Side-chain edits in a minibinder against AclJ

Our target is AclJ, from Actinomycetes.

Target sequence: MLDMTDVTDSPTGWVAKHIERYVATDGADGHLFQGHAALLLTTRGRKSGVPRRTPLFYGRAGAAYLLVASNGGSVGHPSWYLNLRAEPSVTVQVLGEVFMATARTAGQDERPELWDIMVKTFGTYATYQRKTEREIPVVVLERG

Starting minibinder: QSFEERLEDAVIDLRSKIAEFEEDAEDEEPVELAARSGDILLIFRASEENPDERVVEFRREGDPRPRTFGPVDRAEGIRFDFLILEIAAAYR

Here is the predicted structure of the unmutated complex.
Amino acid sequence: MLDMTDVTDSPTGWVAKHIERYVATDGADGHLFQGHAALLLTTRGRKSGVPRRTPLFYGRAGAAYLLVASNGGSVGHPSWYLNLRAEPSVTVQVLGEVFMATARTAGQDERPELWDIMVKTFGTYATYQRKTEREIPVVVLERG
Amino acid sequence: QSFEERLEDAVIDLRSKIAEFEEDAEDEEPVELAARSGDILLIFRASEENPDERVVEFRREGDPRPRTFGPVDRAEGIRFDFLILEIAAAYR
């Protein structure tokens, strides 16, 4: 488990306040946003080595947690995805539970089913995929 | 290109510009960033009421009623993912 005393949260605005409320209330304030469930993902910054924490919508497939590295449909991957590609051992907080997970990118055979789960969770992901030539990764978080 | 498609393009473009600025401008003061698609203009800027917060101002040519959505973040966040839906709903 990453040392949470060194975690650098997003530097400004709504995200920092969202994380603060989430942590202070064990997710009672912050787990749901507009009806969608969010977790806090902590990755190790690939350049700095500093832990970085980001709130993300998630879905479930059995015991696994699913994330979509959409980066809003832009041509590049989001920083948290690049971080977990470099160091797959991550920390996750869901509600009041904090645990370690191993992150992996969904393989070609499983991706269609997992993608469908995530689009059903938040339909805007389909819009993002339509607007970029990059195949948007689905990330699978497995506890341990 | 439909209104929804122009809106989608503008939001995605704005978000990309915000992400690029944040990669280059760590520790700098916030700036105003804009994206346009056809008659749609989006402006990412400080809130007039709370300068520590950022908003997205939506303008459409020929419509004198700008609308503001937020607060939102500079880089990313689940808040920004709803912006397309919020603007579309407000304009219907």
């Amino acid at each position: 488990m990453l040392d949470m005393t060194d975690v650098t949260d997003s530097p400004t605005g709504w995200v920092a306040k969202h994380i603060e409320r989430y942590v202070a209330t064990d997710g009672a304030d912050g787990h749901l946003f507009q009806g969608h469930a969010a977790l806090l993902l902590t990755t190790r910054g690939r350049k700095s080595g500093v832990p970085r924490r980001t709130p993300l919508f998630y879905g479930r497939a059995g015991a696994a947690y699913l994330l979509v590295a959409s980066n809003g449909g832009s041509v590049g991957h989001p920083s948290w995805y690049l971080n977990l590609r470099a160091e797959p051992s991550v920390t996750v907080q869901v509600l009041g539970e904090v645990f370690m997970a191993t992150a992996r990118t969904a393989g070609q055979d499983e991706r269609p089913e997992l993608w469908d789960i995530m689009v059903k969770t938040f339909g805007t992901y389909a819009t993002y995929q339509r607007k970029t030539e990059r195949e948007i990764p689905v990330v699978v978080l497995e506890r341990g | 290109q439909s209104f929804e498609e122009r809106l989608e393009d503008a939001v995605i473009d704005l978000r990309s510009k915000i992400a690029e600025f944040e990669e280059d401008a760590e520790d700098e003061e916030p700036v105003e960033l804009a994206a346009r698609s056809g008659d749609i203009l989006l402006i990412f800027r400080a809130s007039e009421e709370n300068p520590d917060e950022r908003v997205v101002e939506f303008r459409r040519e020929g419509d004198p009623r700008p609308r503001t959505f937020g607060p939102v973040d500079r880089a990313e966040g689940i808040r920004f993912d709803f912006l397309i839906l919020e603007i579309a709903a407000a304009y219907r």

Every structure and outcome here comes from computational prediction, and nothing has been measured at the bench.

We begin with D81M, in the binder's second helix, and this mutant is predicted to bind far more weakly than the start. The aspartate lies against the target's F122 and Y128 and hydrogen bonds to that tyrosine. With methionine, the binder cannot be placed reliably, so we have no new contacts to read. A reasonable inference is that the polar link helps locate the helix, and a greasy side chain cannot stand in for it. The starting design remains our best so far, the incumbent.

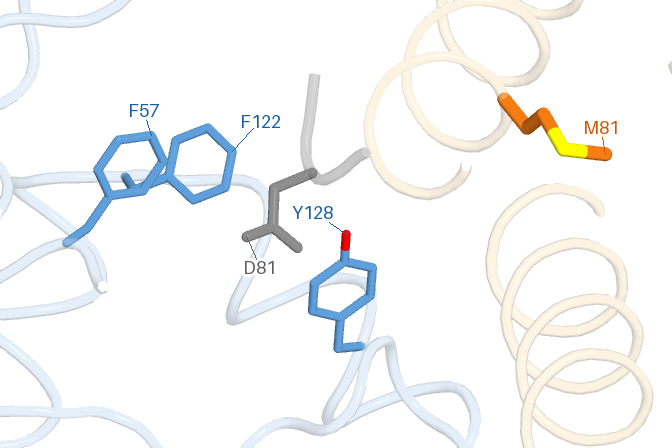
D81M near target F57, F122 and Y128, with the old side chain gray, the new one orange and the target's residues blue. Dashes in these pictures mark polar contacts in a single prediction; some don't hold up in repeat predictions, and the text doesn't count them.

Next is R79E, in the same helix, which comes out far ahead in the prediction. Arginine rests against the target's W14 and F33, whereas glutamate meets V15, and the whole binder shifts. Binder E8 trades its salt bridge with target K131 for hydrogen bonds to T124 and T127, while binder R15 loses its hydrogen bond to target Y128. Removing the long, positive side chain may let the binder settle more comfortably. This mutant becomes the incumbent.

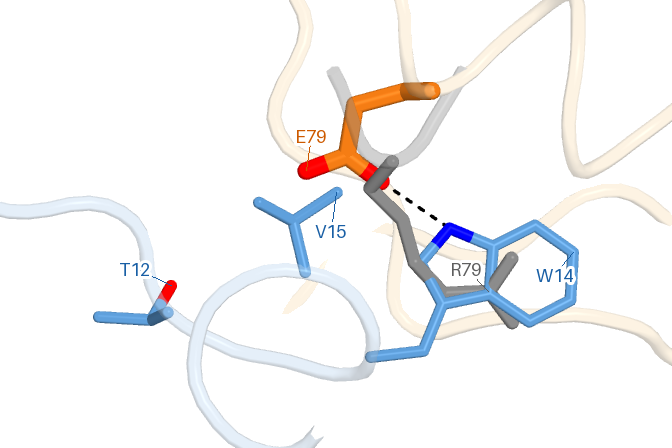
R79E beside target T12, W14 and V15.

With the loop edit P71L, predicted binding is much weaker. Proline sits against the target's G13, and its backbone hydrogen bonds to the backbone of W14. Leucine touches W14 but loses that bond, and the binder moves, pulling its L83 away from the same tryptophan. Proline's ring restricts the backbone, and probably holds this loop in a shape that suits the pairing. We keep it.

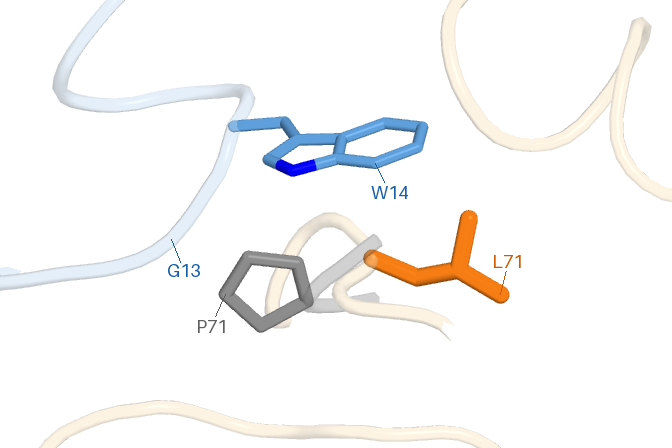
P71L with target G13 and W14.

Now take E79N and L85V together, both in the second helix. The pair falls behind the incumbent in the prediction. Position 79 exchanges contact with target V15 for a hydrogen bond to the backbone of target P55. Valine at 85 reaches the same target residues as leucine: F33, Q34, H36, F57 and F122. It is shorter and less at home in a helix, so it may fill this largely aromatic pocket less well, but we cannot separate the edits. Neither is carried forward.

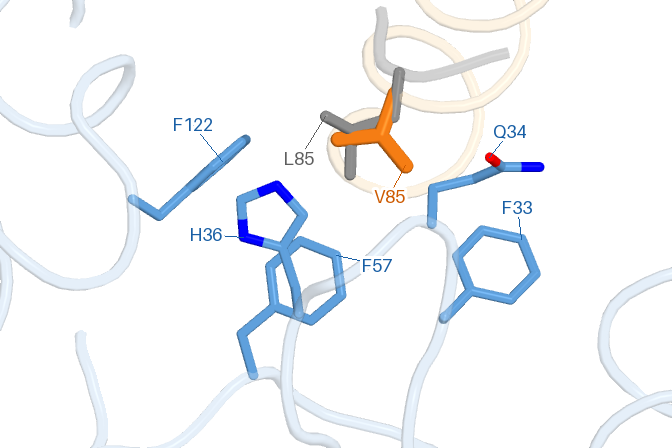
L85V among target F33, Q34, H36, F57 and F122.

One position back along the helix, I84R is predicted to bind more weakly. Isoleucine leans on the target's Y128; arginine leaves it and hydrogen bonds to T124. The backbone bond between binder P71 and target W14 also disappears. The new polar contact apparently does not repay these losses, and isoleucine stays.

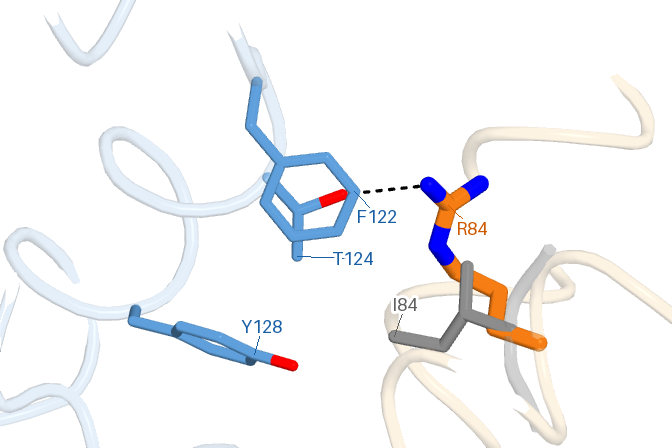
I84R alongside target F122, T124 and Y128.

Returning to the binder's loop, we have G70I, which the prediction places behind the incumbent. Glycine only grazes the target's W14, and isoleucine makes fuller contact with it. But look at the neighbors: binder P71 loses both its contact with target G13 and its backbone bond to W14, and binder V72 comes off that tryptophan. The loop seems to need glycine's small size or backbone freedom, so we leave it alone.

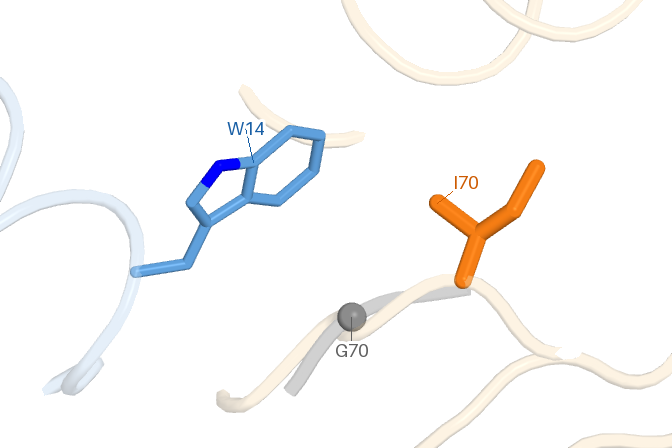
G70I next to target W14.

In the first helix, E8Y weakens predicted binding. Glutamate lies against the target's T124 and T127 and hydrogen bonds to both. Tyrosine still touches them but bonds to neither. A carboxylate is a good acceptor for threonine hydroxyls, which suggests that simply covering this patch is not enough. The incumbent keeps E8.

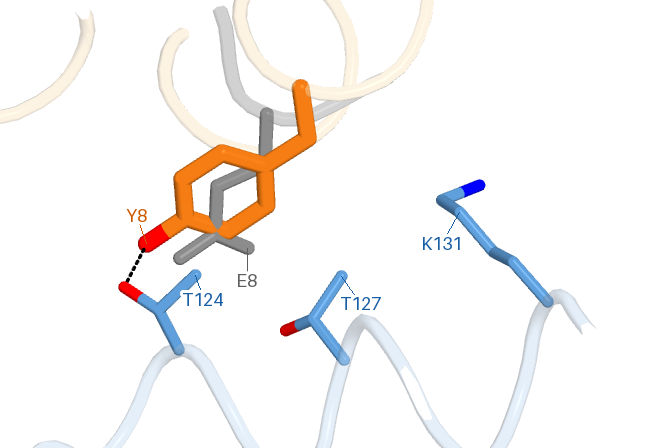
E8Y facing target T124, T127 and K131.

The next mutant combines E4R with E79Q and is predicted to bind more tightly. In the first helix, E4 has no consistent partner, while arginine reaches the target's T124 and hydrogen bonds to it. At 79, glutamate's contact with target V15 gives way to a light brush of glutamine against W14 and V15. Binder D81 also gains contact with target F57. The new hydrogen bond is a tempting explanation, but either edit could be responsible. Both go into the new incumbent.

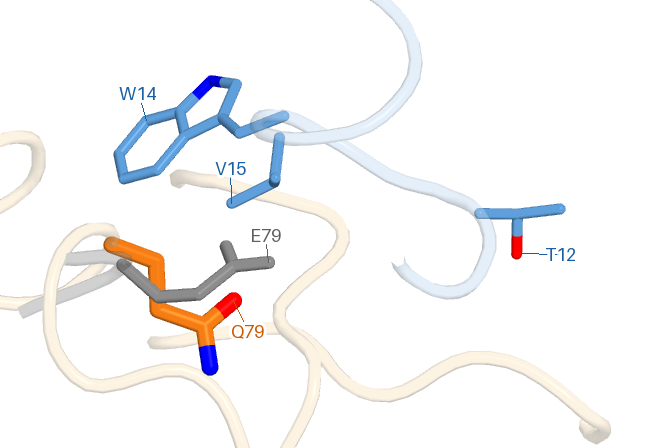
E79Q near target T12, W14 and V15.

I78L, in the second helix, comes out behind in the prediction. Isoleucine fits against the target's P55 and F57. Leucine keeps P55 but meets L56 in place of F57, and binder R15 loses touch with target S74. These side chains are isomers, so the likely issue is shape: where the chain branches may decide whether it meets the phenylalanine. We stay with isoleucine.

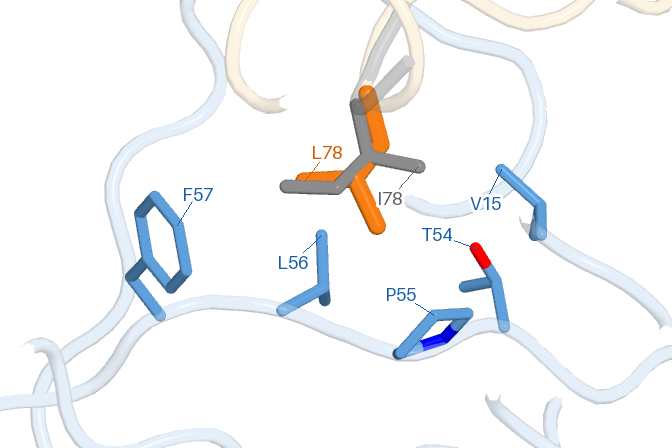
I78L with target V15, T54, P55, L56 and F57.

For I12R, in the first helix, the computed result is weaker binding. Isoleucine nestles against the target's Y128 and K131. Arginine hydrogen bonds to the backbones of target G73 and K131 but leaves Y128, and binder D81 and I84 lose their close fit against that tyrosine too. As at position 84, nonpolar contact around Y128 appears to be worth more than added hydrogen bonds. The edit is dropped.

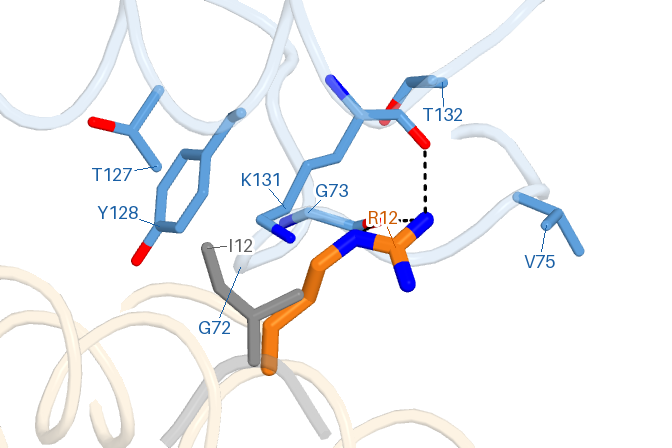
I12R amid target residues including G73, Y128 and K131.

The loop mutant D73T also trails the incumbent in the prediction. Aspartate rests against the target's P11, whereas threonine only skims T12. No hydrogen bond or salt bridge is lost, and this small change in contacts does not really explain the result. Aspartate is retained.

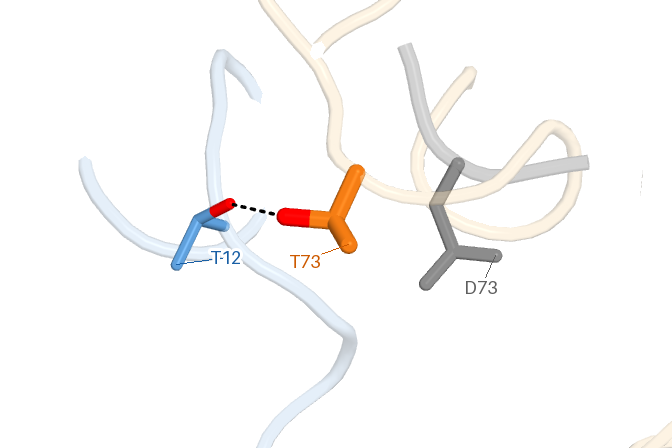
D73T beside target T12.

Putting R4F and D9Y into the first helix leaves predicted binding about the same. Position 4 gives up its hydrogen bond to target T124 for a glancing touch. Position 9 swaps a salt bridge with target K131 for contact with T127 and K131, and binder F82 picks up target V15. Gains and losses may cancel, or neither position may matter much. The incumbent stands.

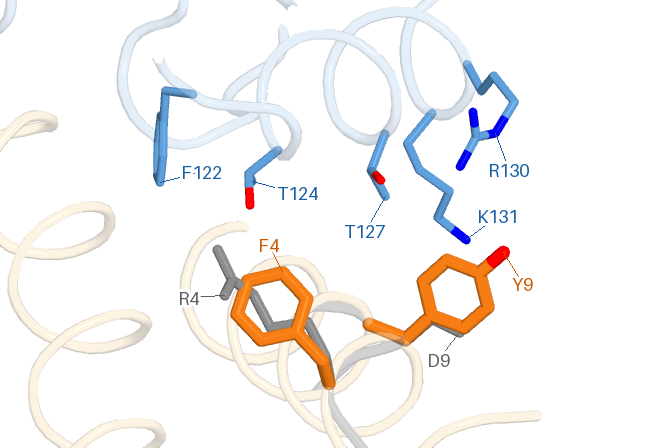
R4F and D9Y with target F122, T124, T127, R130 and K131.

Further along that helix, R15N comes out roughly level in the prediction. Arginine hydrogen bonds to the side chain and backbone of target N71 and touches S74. Asparagine bonds to the backbones of N71 and G72, while binder I78 and F82 gain contact with target V15. The target's loop seems content with either hydrogen bond donor, charged or not. With no clear gain, we keep arginine.

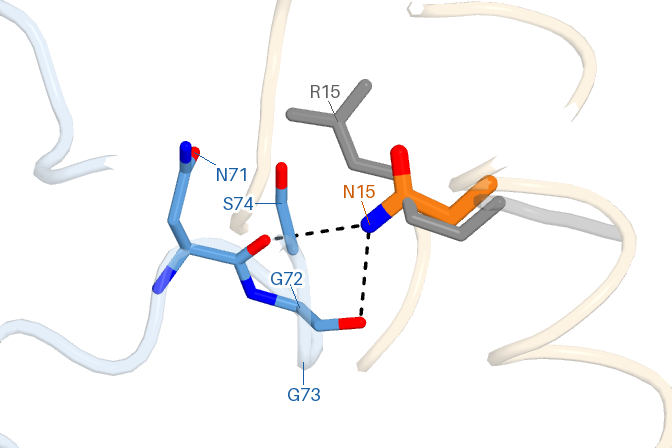
R15N along target N71, G72, G73 and S74.

Pairing I78V with E86V, in the second helix, makes little difference to predicted binding. The smaller residue at 78 holds on to target P55 but loses F57. Valine at 86 stays against target W14 and F33 without glutamate's hydrogen bond to Q34. Elsewhere, binder V72 and L85 shed some contact, while the backbone of binder G70 gains a hydrogen bond to target W14, which may compensate. We cannot say that either edit is neutral alone, and neither is kept.

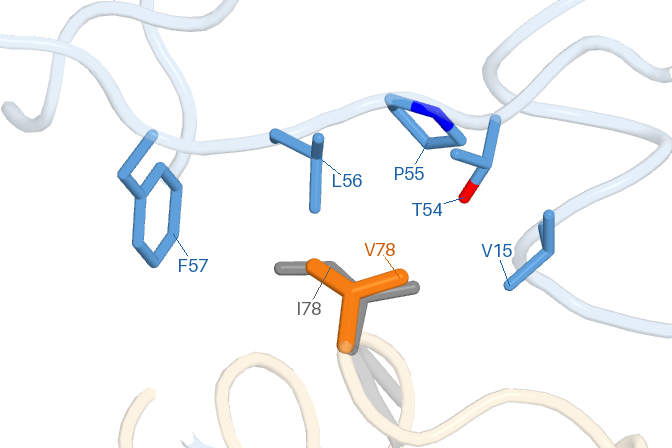
I78V near target V15, T54, P55, L56 and F57.

Now consider Q79S, which is predicted to bind more tightly than the incumbent. Serine, like glutamine, makes only faint contact with the target's W14 and V15. Binder D81 sits less snugly against target F57 and Y128, though its hydrogen bond to the tyrosine survives. The contacts do not account for the gain; perhaps a small side chain is simply easier to accommodate here. This mutant takes over as the incumbent.

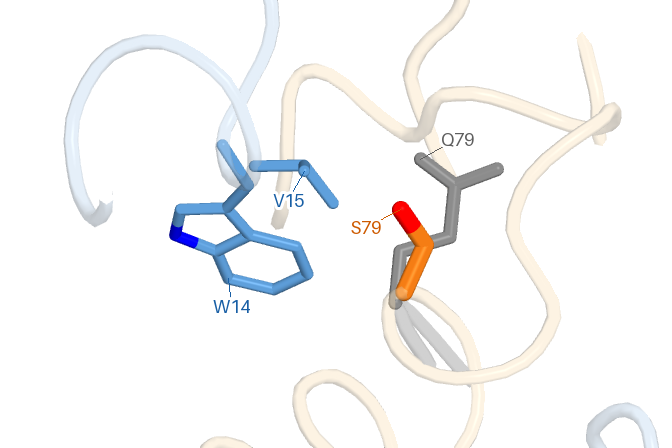
Q79S next to target W14 and V15.

With E86W, the mutant comes out behind in the prediction. Tryptophan meets the target's W14 and F33, as glutamate does, but the hydrogen bond to Q34 is gone, and binder I78 slips off target P55. The mutant with valine here also lacks that bond and holds level, albeit with a second edit, so the ring's bulk may be the greater problem. Glutamate stays.

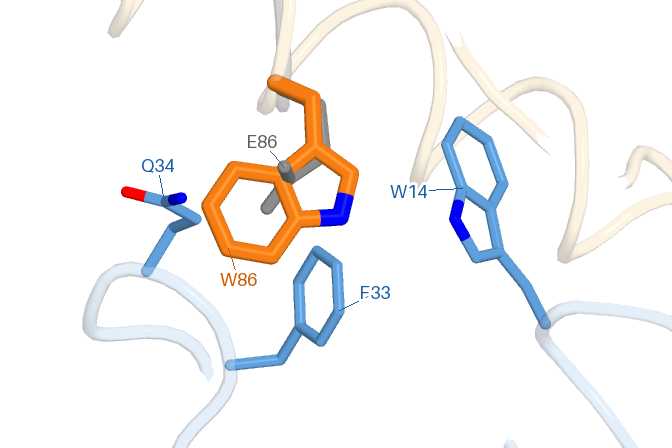
E86W with target W14, F33 and Q34.

The best design overall is therefore the Q79S mutant, which differs from the start by E4R and R79S. It is predicted to bind far more tightly than the start, and its interface is modelled with confidence.

Its sequence: QSFRERLEDAVIDLRSKIAEFEEDAEDEEPVELAARSGDILLIFRASEENPDERVVEFRREGDPRPRTFGPVDRAEGISFDFLILEIAAAYR

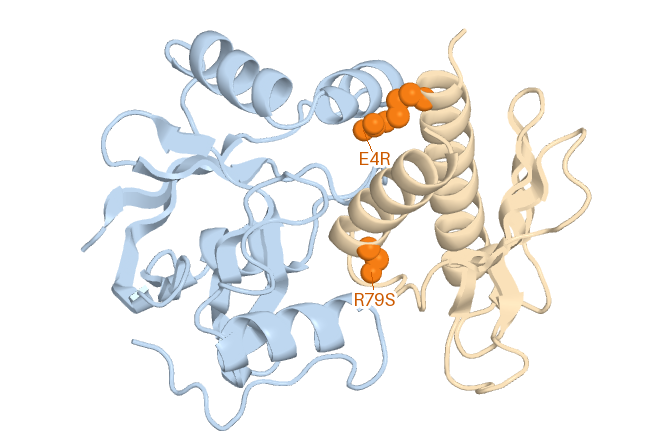
The whole final complex, with the target pale blue, the binder pale orange and the side chains that differ from the start as orange spheres.

So what does AclJ want from a binder? The predictions favor a second helix with well-fitted hydrophobic side chains: isoleucine at 78 against target P55 and F57, and isoleucine at 84 against target Y128, joined by I12 from the first helix. Binder F82 and L85 occupy the aromatic surface around target F33 and F57, although neither is tested alone. Next to target W14, the favored loop has glycine at 70 and proline at 71, preserving a hydrogen bond between the backbones.

Around that core, the predictions favor particular polar partners: aspartate at 81 for target Y128, glutamate at 8 for target T124 and T127, and a hydrogen bond donor at 15 for target N71. Serine does best among the residues tried at 79, while arginine at 4 is compatible but not shown to be necessary.

They disfavor arginine at binder positions 12, 79 and 84, methionine at 81, large aromatic rings at 8 and 86, and the replacements tried in the loop at 70, 71 and 73. When an edit offers a new contact, check what it costs the neighbors, especially those around the target's W14 and Y128.